Designing a minibinder against a DUF317 protein

The target is a DUF317 domain-containing protein from Streptosporangiales, possibly just one domain of it.

Target sequence: MASGFTGERRVHLEALAELLPAYGLVSRMVGAEDPVLWVWHPRTARQTIVFATPSNDGWQLLWSPGGQGAANDLERAAIALRRTLAVDEPDHSDNPDNSDHPDHPDHPGRSG

Starting binder, 70 residues: QKSSLEALRRRFNSEAIYRDVRRILRKLLKEIRRASEDGSYIEFDLTKEEIEQLRFAAQYYLSYIEKQLQ

Here is the predicted structure of the unmutated complex.
């Protein structure tokens, strides 16, 4: 029987992390007392941070931009994460701000 | 018939969730800044470039969360 939020928060994020490789996603747990799960798509280089937080409806998973899922439905959360991170360019959507994207955070190292 | 009660309940839940996320994000950014100043990014098992990318993601999300809490 777990006491405190740190243990339960970690359990939910670990369960998600174990599932994510099946969806083509990579992750790292970061933080000791308040762990978060850093998630990225190795092909698109898109990334997000997933938080586990308690609520009246059970534990919730949250990520940017605007992502939310229930910790008791990890498959649905993983599918939503993959959808979010696999989309590199919504060419045909109403997102013109994304069409010219010059300030791009992944600096190319000398890797070729 | 539960639209009004559910909306109020969701509002309270969302605020509590966002405050928890904001606290964690602020703590994470503090730890990242410390690692960048000390050159101790290896404790995160991440490269310097990966730490910088994590910082960008965390700062972006913190800005979003702070707008939601205004």
């Amino acid at each position: 029987m777990a006491s405190g939020f740190t243990g339960e928060r970690r359990v939910h994020l670990e369960a998600l992390a174990e599932l994510l490789p099946a969806y083509g996603l990579v992750s790292r747990m970061v933080g000791a007392e308040d762990p978060v799960l850093w998630v990225w798509h190795p092909r698109t280089a898109r990334q997000t941070i997933v938080f586990a937080t308690p609520s009246n409806d059970g534990w919730q998973l949250l990520w940017s931009p605007g992502g939310q899922g229930a910790a008791n439905d990890l498959e649905r959360a993983a599918i939503a994460l993959r959808r979010t991170l696999a989309v590199d360019e919504p060419d045909h959507s109403d997102n013109p701000d994304n069409s010219d994207h010059p300030d791009h955070p992944d600096h190319p190292g000398r890797s070729g | 018939q539960k639209s009004s009660l559910e909306a109020l309940r969701r509002r309270f839940n969302s605020e509590a969730i966002y405050r928890d996320v904001r606290r964690i994000l602020r703590k994470l950014l503090k730890e990242i800044r410390r690692a960048s100043e000390d050159g101790s990014y290896i404790e995160f098992d991440l490269t310097k470039e990966e730490i910088e990318q994590l910082r960008f993601a965390a700062q972006y999300y913190l800005s979003y969360i702070e707008k939601q809490l205004q």

The site lies mainly on the target's strands, which present hydrophobic V30, W38, I49, F51 and L62. Nearby are its helical R9 and loop residues D34 and N56. The binder approaches with two helices and their connecting loop.

All structures and binding outcomes here are computed, and none has been tested experimentally. Each variant makes substitutions in the binder's running best, initially the starting design.

Problem. Binder R9, in the first helix, grazes target N56, and L28 grazes target V30, V36 and I49. In the loop, F44 rests on target V30 and D45 makes a backbone hydrogen bond to target R28. After R9I+L28Y+F44V+D45R, is the binder predicted to attach better?

Solution. No, it is predicted to attach far less well, and the starting design stays. Y28 hydrogen-bonds to the backbone of target V30 and D34, but the bond at position 45 disappears and binder L54 leaves target V30. New hydrogen bonds need not mean a better design.

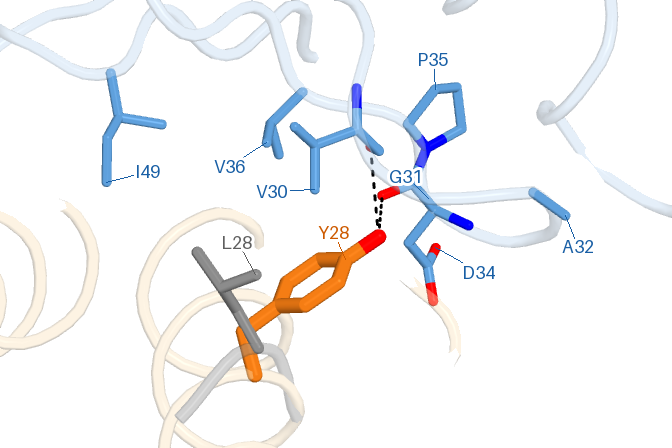
L28Y near target V30, G31 and D34, with the old side chain gray, the new one orange and target residues blue. Each close-up shows one of several predicted models, with close polar atoms joined by dashes; the text follows the consensus of the predictions, so the two can differ.

Problem. Binder Y61, in the second helix, lies against target F51, W63 and S64 and hydrogen-bonds to the W63 backbone. Is Y61M likely to harm binding?

Solution. No, it is predicted to help, and becomes the running best. M61 gives up the hydrogen bond but keeps those neighbors and adds target L62, which binder V21 now also reaches. Flexible methionine probably fits this hydrophobic patch better than a rigid ring.

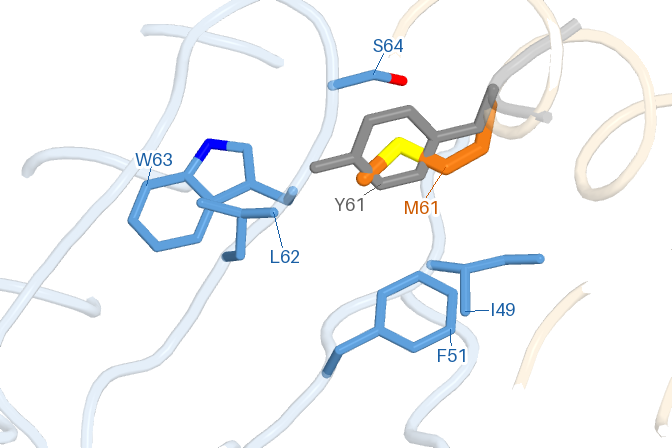
Y61M beside target F51, L62, W63 and S64.

Problem. Binder I24 touches target R9, D34 and F51, L28 brushes target V30 and V36, and E50 lies on target W38. How does I24L+L28K+E50Q fare in the model against the running best?

Solution. It fares far worse and is dropped. No reliable bound arrangement emerges. Altered shape at 24 or a charge near the target's valines could be responsible.

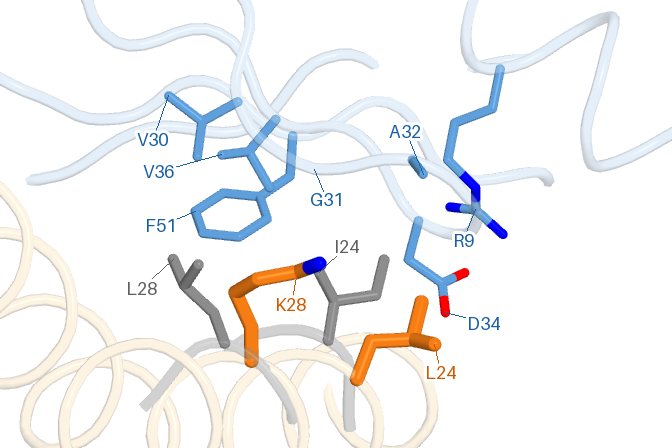
I24L and L28K, laid onto the earlier pose, near target R9, V30, V36 and F51.

Problem. Binder L54, in the second helix, contacts target V30, W38 and I49, while S14 and F56 have no lasting target partner. With S14R+L54V+F56V, do we lose predicted affinity?

Solution. No, the model shows a gain, and all three substitutions carry forward. V54 retains only target W38, R14 and V56 make no stable contact, and binder V21 loses target L62. These contacts do not explain the improvement.

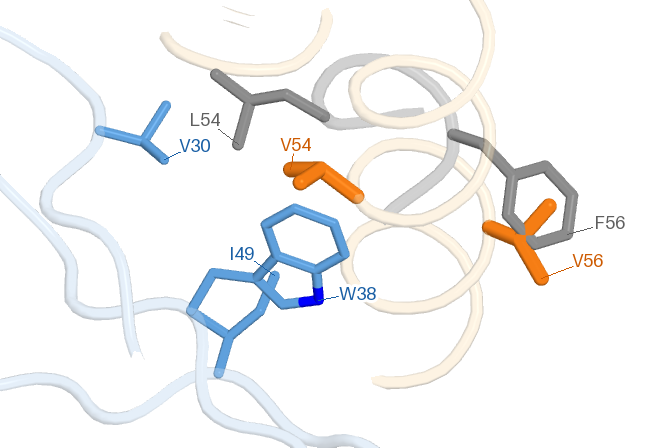
L54V and F56V with target V30, W38 and I49.

Problem. Binder I24 meets target R9, D34 and F51, D45 bonds through its backbone to target R28, and V54 touches target W38. What does I24H+D45Q+V54D do to predicted affinity?

Solution. Predicted affinity decreases sharply, with no dependable pose, and the variant is discarded. Polar groups at 24 and 54 may be costly to bury against aromatic rings.

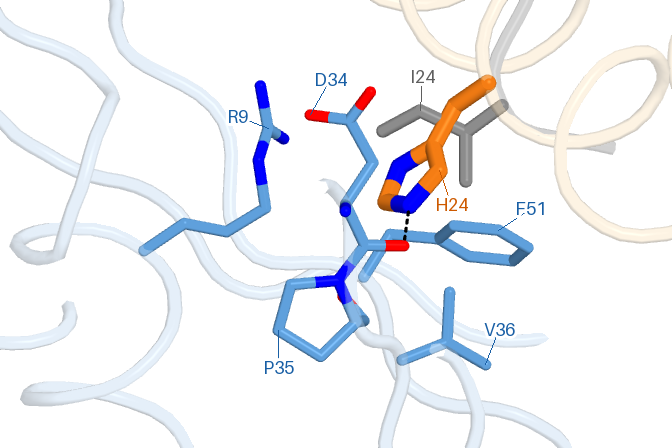
I24H near target R9, D34 and F51.

Problem. In the first helix, binder N13 hydrogen-bonds to the target N56 backbone, Y18 covers target L62, and L25 touches target F51. Does modeled binding survive N13F+Y18A+L25M intact?

Solution. No, it weakens greatly in the model, so the running best stands. M25 still meets target F51, but F13 and A18 lose their partners, and binder I17 slips off target T53 and L62. This end of the helix appears to lose its anchoring.

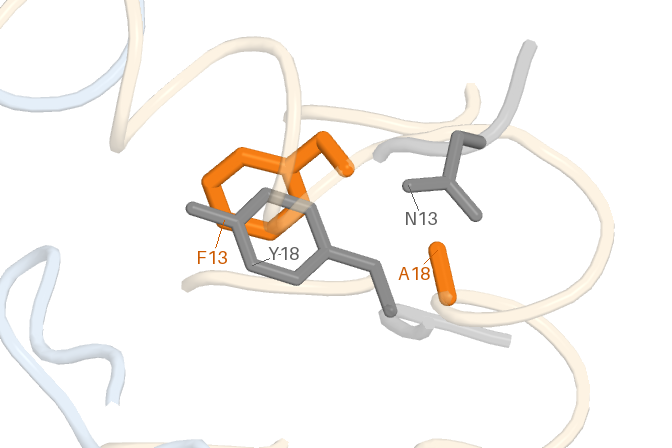
N13F and Y18A, with the old binder laid onto the new pose and no target residue close enough to draw.

Problem. Binder R23 forms a salt bridge with target D34 but sits near the like-charged target R9. After R23E, is attachment predicted to improve?

Solution. No, the binder is predicted to attach less well, and R23 stays. E23 finds no regular partner, although binder V21 and L46 gain contacts. The bridge to target D34 apparently outweighs any repulsion from target R9.

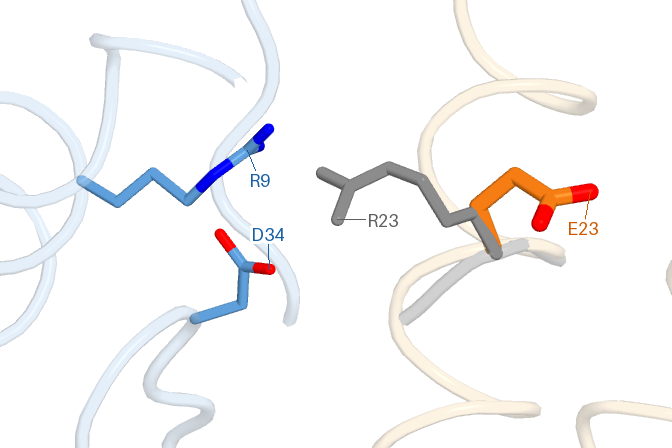
R23E beside target R9 and D34.

Problem. Binder D20, in the first helix, pairs with target R9 and hydrogen-bonds to target T53. Is D20R likely to harm binding?

Solution. Yes, it is predicted to be very harmful and is rejected. R20 bonds to the target P54 backbone instead, while binder N13 and R23 lose their links to target N56 and D34. Facing target R9 with a positive charge probably unsettles the whole polar network.

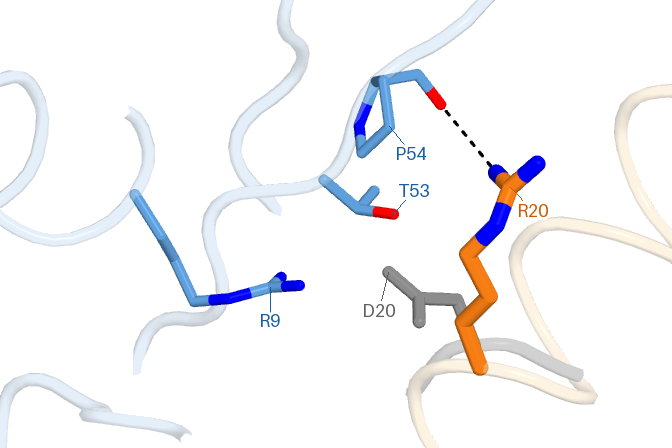
D20R with target R9, T53 and P54.

Problem. Binder A58, in the second helix, only skims target I49. How does A58V compare with the running best in the model?

Solution. It fares far worse, so alanine remains. V58 likewise skims target I49, leaving the loss unexplained by contacts. A branched side chain might crowd the binder's interior or strain its helix.

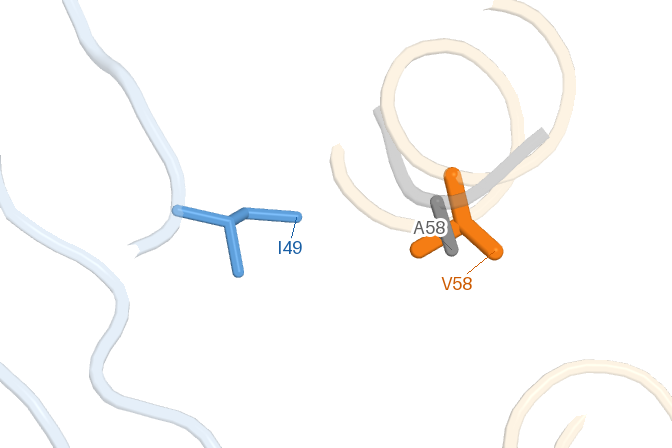
A58V next to target I49.

Problem. Binder I17 sits against target T53, S55 and L62, F44 against target V30, and M61 against target F51, W63 and S64. If we make I17H+F44I+M61A, do we lose predicted affinity?

Solution. Yes, predicted affinity falls, and the variant is set aside. H17 bonds to target T53 and the P54 backbone, but binder N13 and D20 lose hydrogen bonds. I44 leaves the target and A61 merely grazes target S64, so lost hydrophobic coverage may contribute.

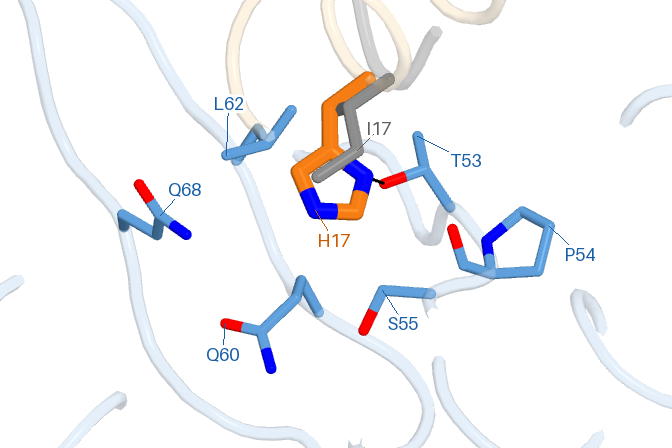
I17H among target T53, P54, S55 and L62.

Problem. Binder L46, in the loop, touches target R28 and W38, E50 touches target W38, and A57 touches target I49. Evaluate the predicted effect of L46V+E50K+A57G on affinity.

Solution. Predicted affinity decreases, and nothing is kept. K50 reaches target W38 and W40, but V46 loses target W38 and G57 scarcely meets target I49. Smaller side chains may leave gaps, and glycine tends to loosen helices.

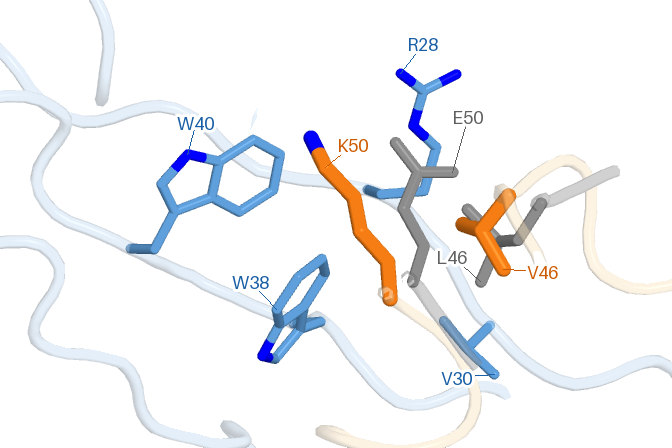
L46V and E50K near target R28, W38 and W40.

Problem. Binder I24 contacts target R9, D34 and F51, F44 contacts target V30, and A58 brushes target I49. Does modeled binding survive I24F+F44I+A58M intact?

Solution. No, it weakens severely, with no trustworthy complex predicted, and the running best holds. Crowding at 58 would agree with A58V, though the other substitutions may share the blame.

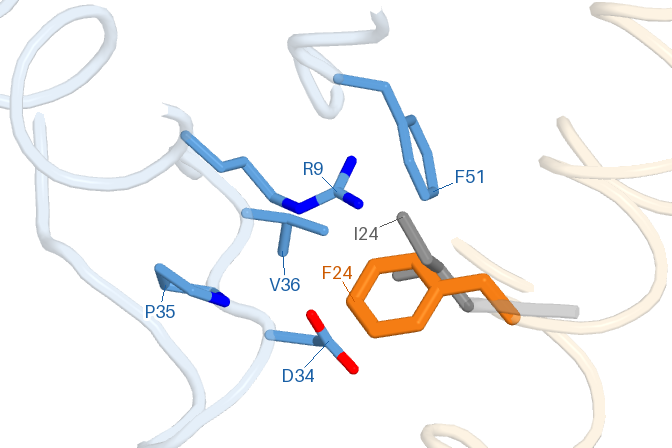
I24F near target R9, D34 and F51.

Problem. Binder N13 bonds to the target N56 backbone, D20 engages target R9 and T53, and V54 touches target W38. Is the binder predicted to attach better after N13E+D20E+V54L?

Solution. No, weaker attachment is predicted, and the variant is dropped. L54 regains target I49. E13 bonds to target N56 but approaches the negative target D57, and E20 keeps its salt bridge while losing target T53. Side-chain length may matter at 20, as well as charge.

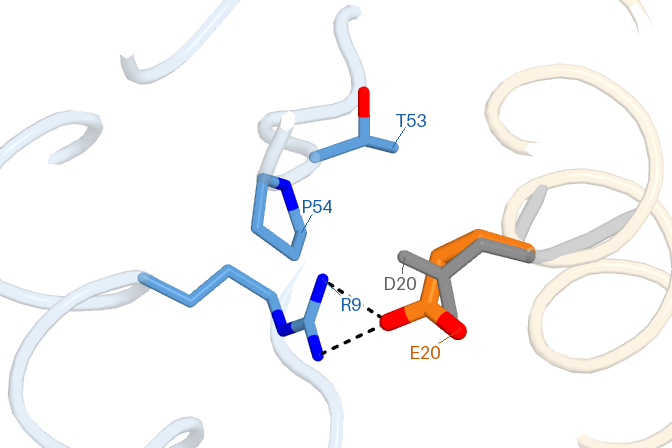
D20E with target R9, T53 and P54.

Problem. Binder V54 touches only target W38. Is V54Y likely to harm binding?

Solution. Yes, a large loss is predicted, and valine stays. Y54 spreads across target V30, V36, W38 and I49. More contact is not necessarily a better fit: the ring is probably too bulky here, or buries its hydroxyl without a partner.

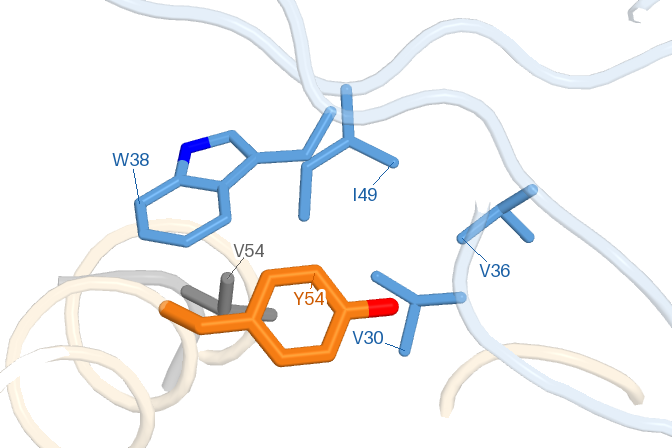
V54Y among target V30, V36, W38 and I49.

Problem. Binder R23 pairs with target D34, L28 grazes target V30 and V36, and E50 rests on target W38. How does R23S+L28H+E50G fare in the model?

Solution. It fares far worse than the running best and is discarded, having no credible bound pose. Serine cannot form the salt bridge, histidine is more polar than leucine, and glycine offers no side chain. Any of these could contribute.

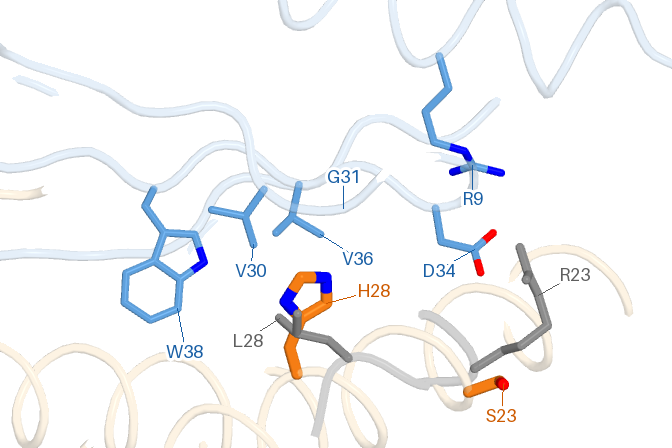
L28H and R23S near target R9, V30, D34 and V36.

Problem. Binder V21 touches target F51, Q53 lies against target W38, and R34 has no regular target contact. Does V21M+R34E+Q53R cost predicted affinity?

Solution. Yes, predicted affinity falls, and the running best is unchanged. R53 contacts target W38, W40 and Q47, and E34 has no partner. M21 adds target L62 while binder Y18 loses it, suggesting competition for space.

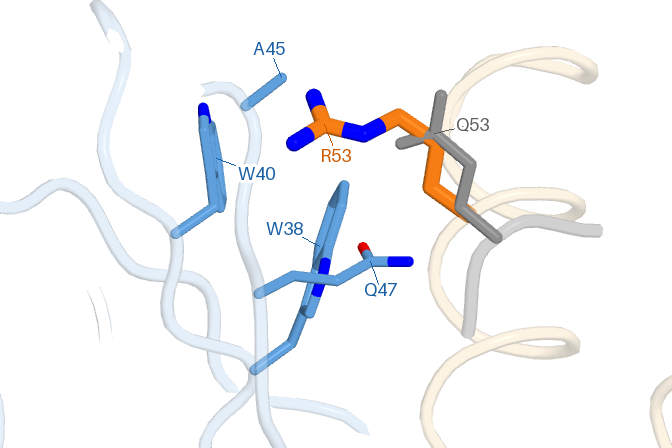
Q53R with target W38, W40, A45 and Q47.

Problem. Binder L25 touches target F51, K27 forms salt bridges with target E33 and D34, Q53 lies against target W38, and Y60 brushes target S64. Evaluate the predicted effect of L25V+K27M+Q53R+Y60W on affinity.

Solution. Predicted affinity increases, and all four substitutions are kept. V25 and W60 keep their predecessors' contacts, while M27 gives up the bridges. R53 stays on target W38 and hydrogen-bonds to target A45 and Q47. Binder A57 gains target Q47 and T48, and V21 gains target T53. Closer seating may explain the gain, but Q53R also appears in the previous, losing variant and cannot be credited alone.

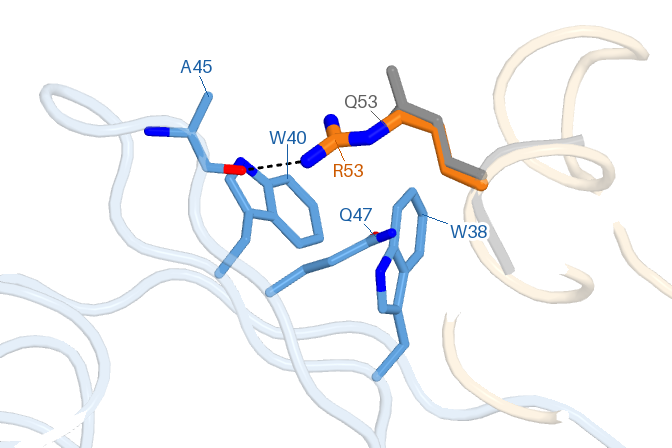
Q53R beside target W38, W40, A45 and Q47.

This variant is the overall best, carrying S14R+L25V+K27M+Q53R+L54V+F56V+Y60W+Y61M. It is predicted to bind far better than the start, with a confidently modeled interface.

Final sequence: QKSSLEALRRRFNREAIYRDVRRIVRMLLKEIRRASEDGSYIEFDLTKEEIERVRVAAQWMLSYIEKQLQ

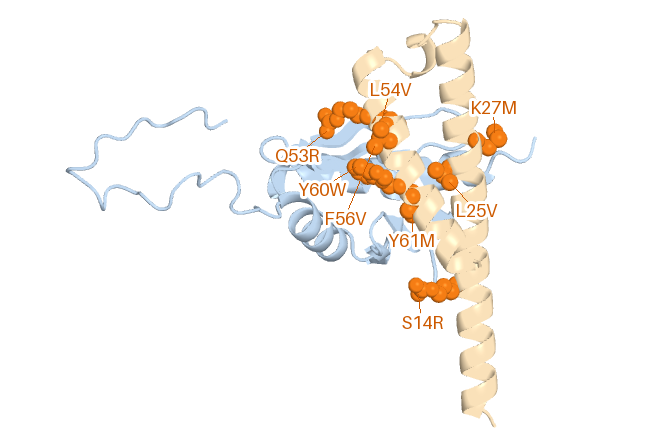
The final complex, with the target pale blue, the binder pale orange and side chains that differ from the start as orange spheres.

The predictions favor a well-fitted hydrophobic face over target F51 and L62, supplied by binder I17, Y18, V21, I24, V25 and M61. Single substitutions support methionine over tyrosine at 61, and a charged edge with D20 facing target R9 and R23 facing target D34. Binder N13 adds a hydrogen bond to target N56. Around target W38 and I49, the favored design combines long polar E50 and R53 with compact V54, A57 and A58, while binder F44 covers target V30.

The predictions argue against reversing the charge at 20 or 23, placing tyrosine at 54, or enlarging 58. Binder I24 and L28 also look worth keeping, although their replacements are only ever tested alongside other substitutions.